Designing a minibinder against ribose 5-phosphate isomerase B

The binder covers a surface of ribose 5-phosphate isomerase B from Micrococcales that has two neighboring parts. One is a helix and the loop leading into it, offering mostly nonpolar contacts. The other is an acidic patch around the end of a second helix.

Target sequence: MTKIHFAADHAGYELGRALEARARAAGHEVVWHGAEALDPGDDYPIFAVTVGTAVVTDQDAGVDAFGVLVVDEPAAGVVAANKVNGARAVTAASPRAAATTRATVDANVLVFEGIAFEENAWLTIAAFVTTSLPHNVDAGRRILQIEEYENSGTIEGWAVQLEPEQIAVQHD

Starting binder, 83 residues: SELKREVRELLEYAIEVLEGPKELLKNAKQVEEKQKGFEEGESTEWILYLLKIALIRVRRTPAGKTPKIDEMIEKVRELIKRV

Computed backbone of the complex, before any changes:
Amino acid sequence: MTKIHFAADHAGYELGRALEARARAAGHEVVWHGAEALDPGDDYPIFAVTVGTAVVTDQDAGVDAFGVLVVDEPAAGVVAANKVNGARAVTAASPRAAATTRATVDANVLVFEGIAFEENAWLTIAAFVTTSLPHNVDAGRRILQIEEYENSGTIEGWAVQLEPEQIAVQHD
Amino acid sequence: SELKREVRELLEYAIEVLEGPKELLKNAKQVEEKQKGFEEGESTEWILYLLKIALIRVRRTPAGKTPKIDEMIEKVRELIKRV
Repeated sequence: MTKIHFAADHAGYELGRALEARARAAGHEVVWHGAEALDPGDDYPIFAVTVGTAVVTDQDAGVDAFGVLVVDEPAAGVVAANKVNGARAVTAASPRAAATTRATVDANVLVFEGIAFEENAWLTIAAFVTTSLPHNVDAGRRILQIEEYENSGTIEGWAVQLEPEQIAVQHD
Repeated sequence: SELKREVRELLEYAIEVLEGPKELLKNAKQVEEKQKGFEEGESTEWILYLLKIALIRVRRTPAGKTPKIDEMIEKVRELIKRV
């Protein structure tokens, strides 16, 4: 069974805990990265970055792992999680949409709104973690371009603006 | 073909390198799965993309920040150009 990292801000706390319990009942190893108890004043960025980092750390170490983030505004959670190199955070409204994100960008963090319907969110998670990256050389090439940008700030064939003065103003 | 021979040799070398450090044994197992797919006839281009993704993941780990991993990533890049 796949390892699943969970986190939530205050708006997503109740749903996040329910989904965590579902994943554990389904036999997944689960890790909670959200607040231990509901904290009405917390802010989503730390939870998004923590879940993204946990997923990438496991995946980089060869562990089959995914992340689930439940927050007030999914788009904001997606933006924050995607600042982690190697995280590919997405939203999906259905199991089919989740499978598509796995097939196209090999998404590894799924983000929900705190008021999402629990049963649909759980079925969407189940599809997300069981979908394999299908044979698709175009998707593979594009994923590698995203990773190249994360690692170097450039993509082959895209104009590189490494200014010569960055070298010339070497301070040390 | 010459390309397939080189890809086979690179997969074998990658597994050997990854099997050394205890921290990379799970990564080695993942590359073994890609090697099996290659021998079962999966697309050479697809296998090279999967291998590159796996090596980039390894490179992000402390144990994977080595010249051998960098060299293999560059070799995969060279082979992709020939597909």

Binder helix 3 lays Trp46, Tyr49 and Ile53 along the target stretch from Leu133 to Leu144, then brings Arg57 and Arg60 up to target Asp60. Binder helix 2 meets target Asp60, Ala61 and Gly62. All structures and binding outcomes here come from computation, not measurement. Each mutant is built on and compared with the template, meaning the best design so far.

Mutant 1. Lys52Leu + Arg57Asn is predicted to hurt binding badly. In the template, binder Lys52 rests against target Leu144, while binder Arg57 hydrogen-bonds to target Gln59 and forms a salt bridge with target Asp106. The mutant cannot be placed reliably on the target. Short, neutral asparagine probably cannot stand in for arginine, although either replacement could be responsible.

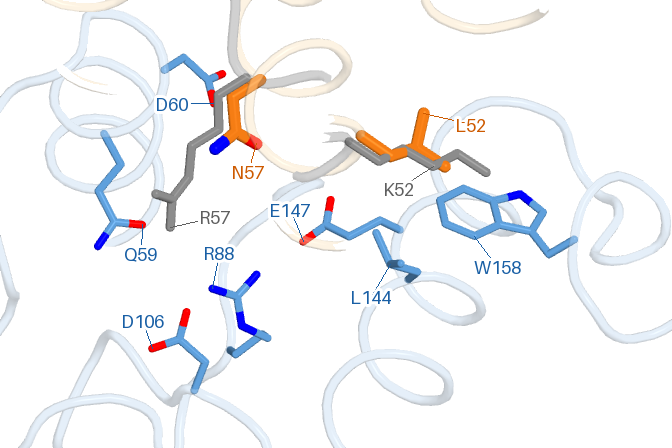
Lys52Leu + Arg57Asn, with old side chains gray, new ones orange and target residues, including Gln59, Asp106 and Leu144, blue. In every panel, a dashed line is a polar contact in that particular model; the text goes by what most predictions agree on, which may be fewer bonds.

Mutant 2. In terms of predicted binding, Asn27Leu + Ser43Asn is a large step backward from the template. Binder Asn27 normally hydrogen-bonds to the backbone of target Asp60, and binder Ser43 lies against target His135. No dependable binding arrangement emerges for the mutant. A leucine side chain cannot form hydrogen bonds, which offers one explanation, but the two replacements are not separated.

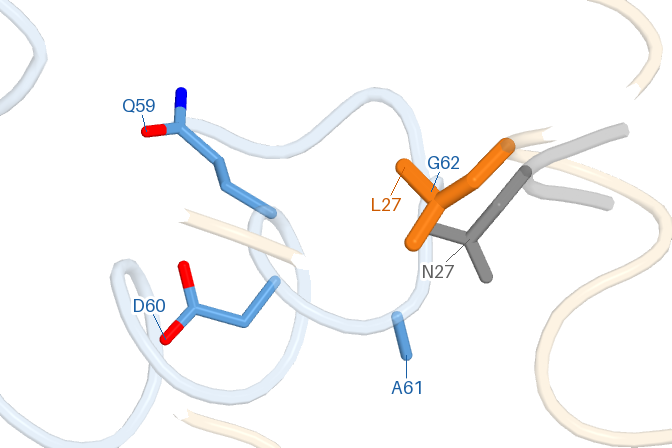
Asn27Leu beside target Gln59, Asp60, Ala61 and Gly62.

Mutant 3. The binder with Asn27Phe is expected to bind far less avidly than the template. A large nonpolar ring replaces the small amide that meets target Asp60 and Ala61, and the binder's position becomes uncertain. Because this replacement stands alone, it suggests that the site needs a compact side chain able to bond to the target backbone.

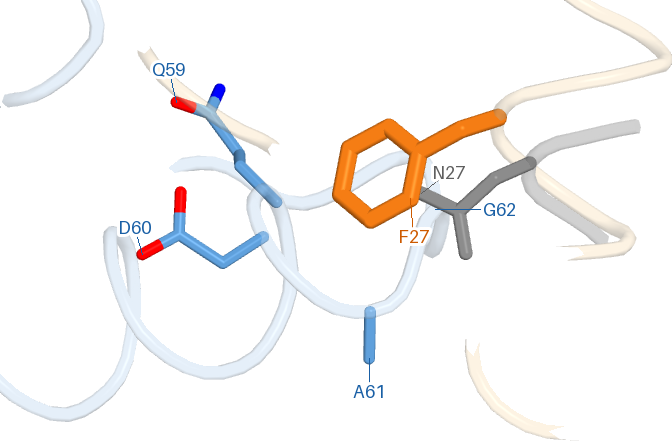
Asn27Phe beside target Gln59, Asp60, Ala61 and Gly62.

Mutant 4. The Ile56Leu mutant's modelled grip on the target is tighter than before. Isoleucine only grazes target Leu144, Glu147 and Asn151, whereas leucine settles against the latter two. Salt bridges also appear from binder Arg57 to target Glu147 and from binder Arg77 to target Glu156. Leucine branches farther from the backbone and suits helices well, which may improve the seating. This mutant becomes the template.

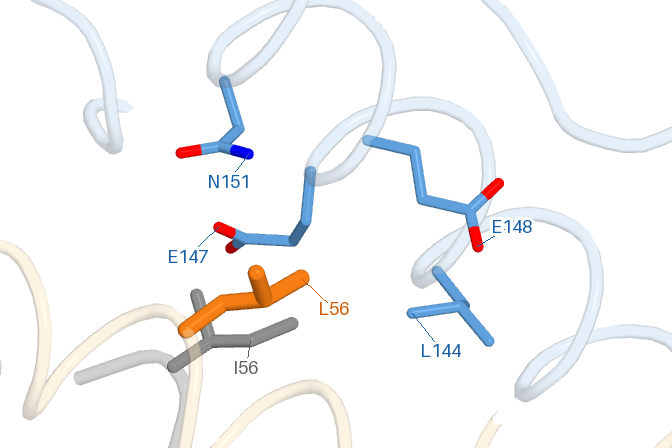
Ile56Leu with target Leu144, Glu147, Glu148 and Asn151.

Mutant 5. For Lys26Asn + Glu33Lys, predicted binding improves. Binder position 26 touches target Gly62 with either side chain. Binder Glu33 has no steady partner, but lysine there forms a salt bridge with target Asp64, which also gains a hydrogen bond from binder Gln30. Reversing the charge near an aspartate is a plausible cause, though neither replacement is tested alone. Both join the template.

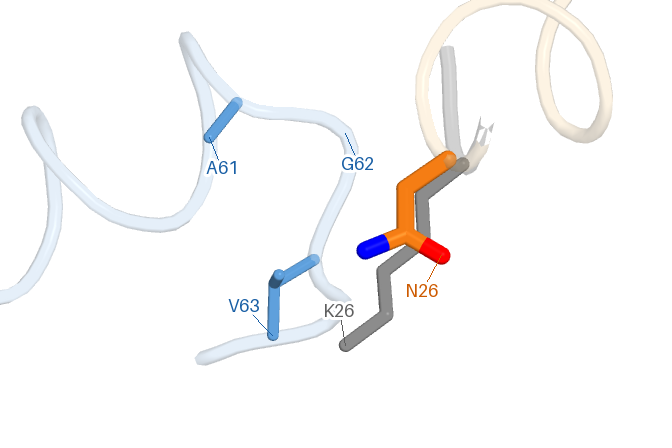
Lys26Asn beside target Ala61, Gly62 and Val63.

Mutant 6. Trp46Tyr seems, by computation, to hurt binding. The binder's tryptophan spreads across target Leu133 through Val137 and reaches Gly140. Tyrosine adds a hydrogen bond to the backbone of target Pro134 but loses contact with target Leu133 and Gly140. The new bond apparently does not repay the surface lost with the smaller ring, and tryptophan stays.

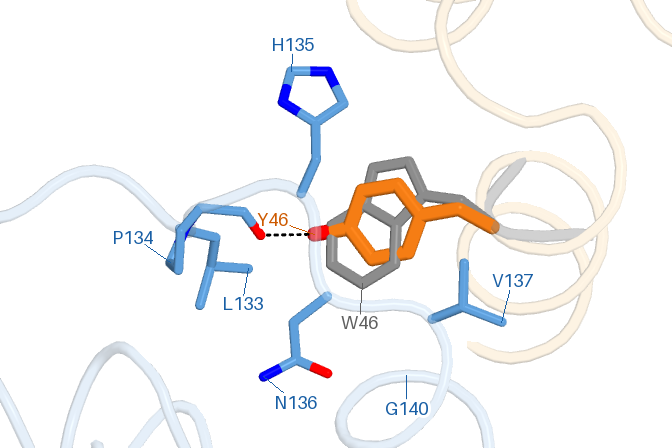
Trp46Tyr against target Leu133 through Val137 and Gly140.

Mutant 7. In predicted binding, Trp46Ser + Tyr49Trp falls far behind the template. Serine merely brushes target His135 and Val137. The new tryptophan at binder position 49 keeps target Gly140 and exchanges target Val137 and Arg141 for Pro134, Ile143 and Leu144. The salt bridge from binder Lys52 to target Glu148 disappears. A large ring one helical turn away seems unable to substitute for binder Trp46.

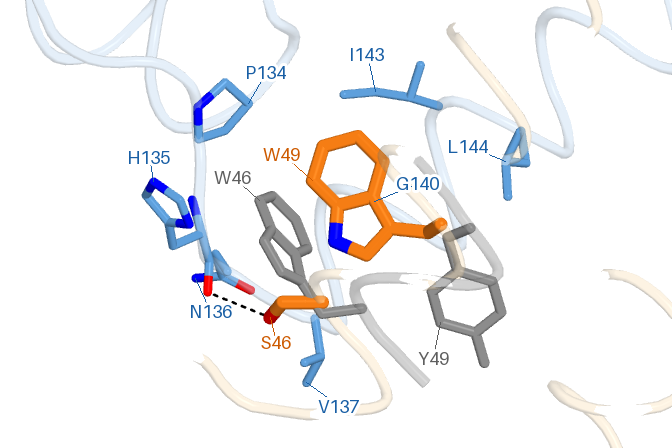
Trp46Ser + Tyr49Trp with target Pro134, His135, Val137, Gly140, Ile143 and Leu144.

Mutant 8. With Leu56Tyr + Thr61Tyr, the binder is expected to bind much less avidly. In the current template, binder Leu56 only skims target Leu144, Glu147, Glu148 and Asn151, and binder Thr61 rests on target Asp60. The mutant yields no trustworthy complex. Bulky rings may crowd the end of binder helix 3, but the blame cannot be divided between them.

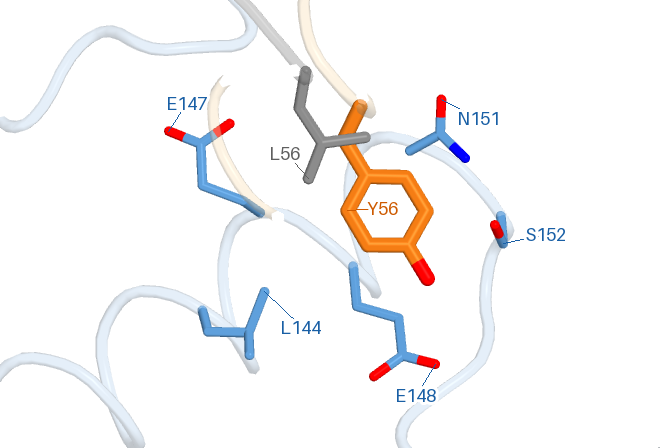
Leu56Tyr near target Leu144, Glu147, Glu148 and Asn151.

Mutant 9. The computed grip of Asn26Ser + Asn27Tyr is much looser than the template's. Binder Tyr27 leans on target Asp60 without the asparagine's hydrogen bond to its backbone, which binder Ser26 now supplies. Meanwhile binder Gln30 loses its bonds to target Gly62 and Asp64. Recovering one bond from a neighboring position seems insufficient when the wider network along binder helix 2 is disturbed.

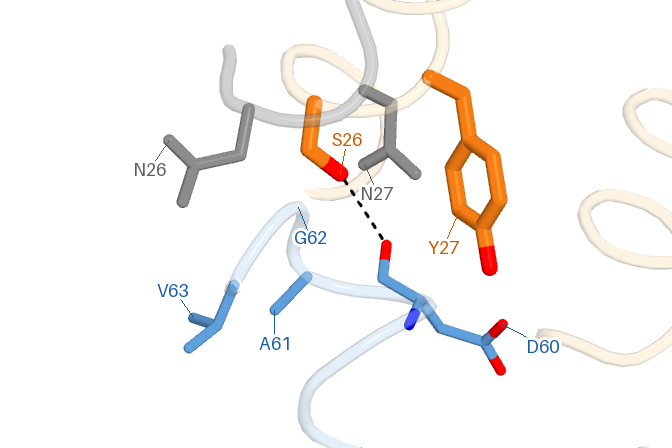
Asn26Ser + Asn27Tyr beside target Asp60 through Val63.

Mutant 10. With Glu19Lys + Arg59Lys, binding is predicted to improve. Neither binder position contacts the target steadily, before or after, but binder Arg57 regains a salt bridge to target Asp106 that the template lacks. The added positive charge may suit this acidic surface, although direct contacts do not explain the gain and neither replacement is isolated. Both are carried into the template.

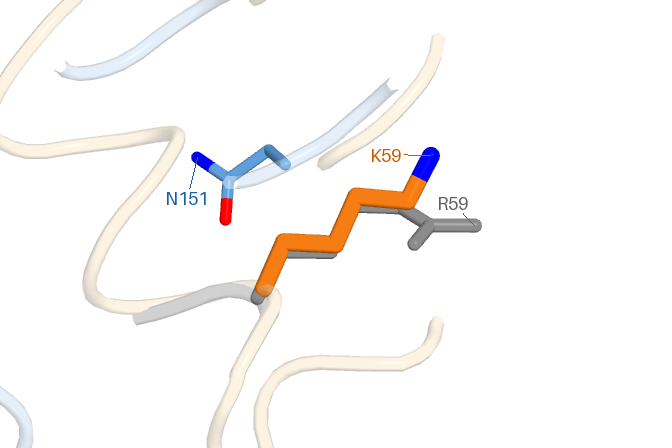
Arg59Lys with target Asn151.

Mutant 11. Tyr13Phe + Gly37Glu appears to weaken binding in the prediction. Old and new side chains alike lack steady target contacts. Nevertheless, binder Gln30 and Lys33 both lose their bonds to target Asp64, and binder Glu42 replaces Ser43 as the hydrogen-bond partner of target His135. An indirect shift of binder helix 2 could account for this.

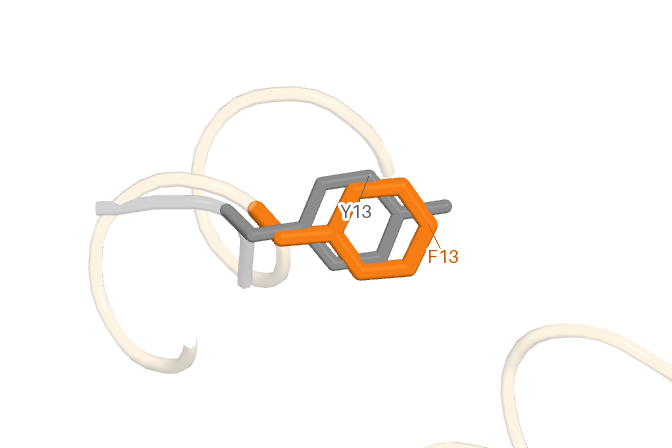
Tyr13Phe, with no target residue close enough to draw.

Mutant 12. For modelled binding, Arg60Leu is a major step backward. Binder Arg60 forms salt bridges with target Asp60 and Glu147 and hydrogen-bonds to target Asn151, linking both parts of the site. With leucine, no reliable complex is found. The likely reason is that a shorter, nonpolar side chain can make none of these bonds.

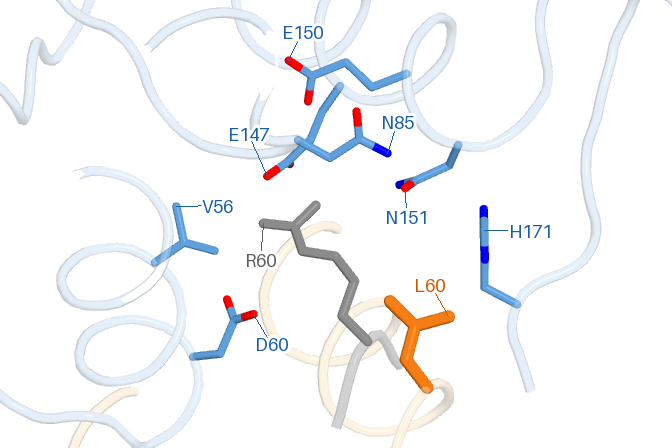
Arg60Leu among target Val56, Asp60, Asn85, Glu147 and Asn151.

Mutant 13. The binder carrying Val58Thr + Arg82Met is predicted to bind far less avidly than the template. Binder position 58 makes only glancing contact with target Asp60 in either form, and binder position 82 has no steady target partner. The contacts leave this large loss unexplained.

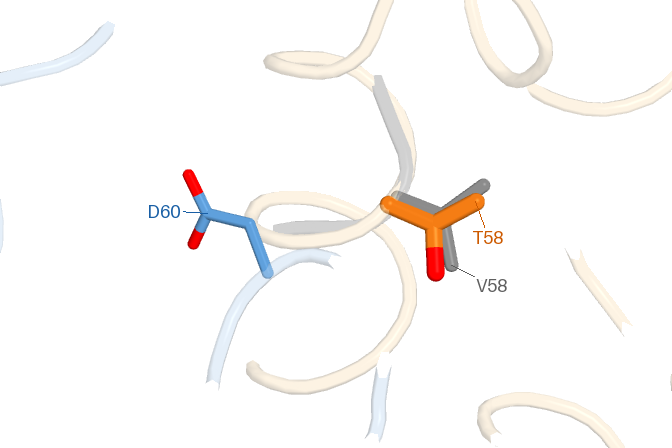
Val58Thr near target Asp60.

Mutant 14. The expected grip of Ile53Val + Thr61Ser is far looser than before. Each replacement removes one carbon. Binder Val53 keeps target Leu144 and Glu147 but no longer reaches Ile143, and binder Ser61 loses touch with target Asp60. Binder Arg57 also trades its bond to target Asp106 for bonds to Gln59 and Asp60. Small gaps at either position or both may unsettle the fit.

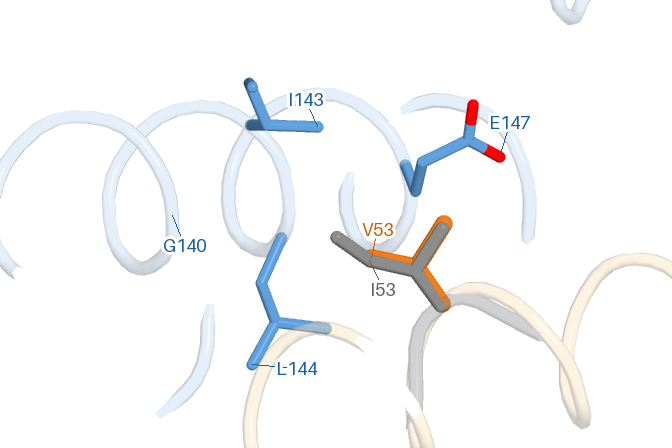
Ile53Val facing target Gly140, Ile143, Leu144 and Glu147.

Mutant 15. For Gly37Glu alone, computed binding deteriorates sharply. Neither residue contacts the target steadily, though the hydrogen bond to target His135 again passes from binder Ser43 to Glu42. Glycine may permit a local shape that glutamate disfavors, but the contacts explain neither the size of the loss nor why it is milder alongside Tyr13Phe.

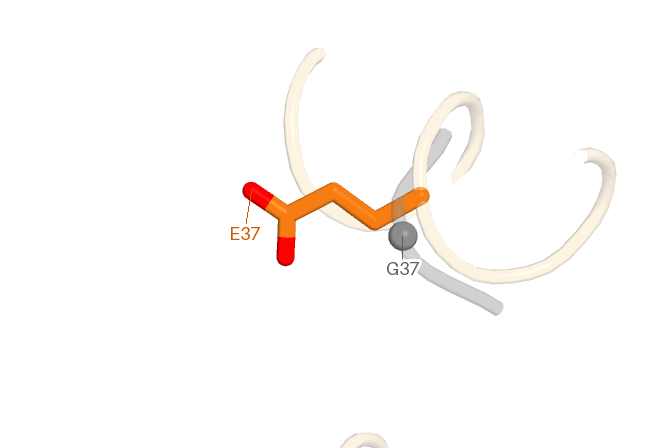
Gly37Glu, with no target residue near enough to show.

Mutant 16. Arg60His is predicted to hurt binding greatly. Histidine hydrogen-bonds to target Asp60, but both of the arginine's salt bridges and its bond to target Asn151 are gone. Binder Lys52 also loses target Glu148, and binder Ile53 and Arg57 lose target Glu147. Together with Arg60Leu, this suggests that the position needs length and positive charge, and that polarity alone is not enough.

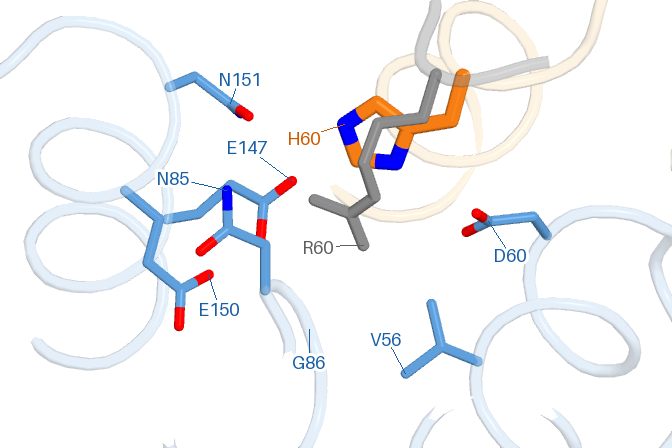
Arg60His among target Val56, Asp60, Asn85, Glu147 and Asn151.

The best design overall is mutant 10, which carries Glu19Lys + Lys26Asn + Glu33Lys + Ile56Leu + Arg59Lys. It is predicted to bind far better than the starting binder, and its interface is modelled with confidence.

Final sequence: SELKREVRELLEYAIEVLKGPKELLNNAKQVEKKQKGFEEGESTEWILYLLKIALLRVKRTPAGKTPKIDEMIEKVRELIKRV

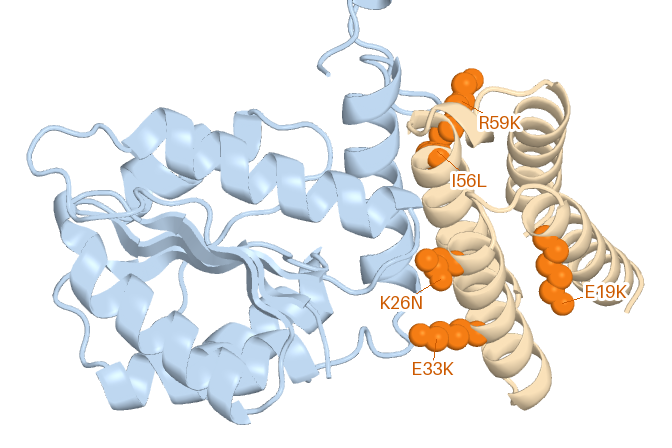
The whole final complex, with the target pale blue, the binder pale orange and side chains that differ from the start as orange spheres.

The predictions favor a binder whose helix 3 offers nonpolar side chains followed by positive ones. A broad tryptophan at binder position 46 covers the target loop around Pro134, binder Tyr49 lies over target Val137 and Gly140, and binder Ile53 reaches target Ile143 and Leu144. Leucine is preferred to isoleucine at binder position 56. Long, charged arginines at binder positions 57 and 60 engage target Asp60, Asp106 and Glu147 between them, with the clearest evidence for Arg60.

On binder helix 2, the favored pattern is polar: Asn27 and Gln30 bond to the target backbone, and Lys33 pairs with target Asp64. In the binder, the predictions argue against large or nonpolar residues at 27, smaller ones at 46, shorter or neutral ones at 60, and glutamate in place of Gly37. Paired replacements also caution against enlarging 56 and 61, trimming 53 and 61, or assuming that positions with little target contact are free to change.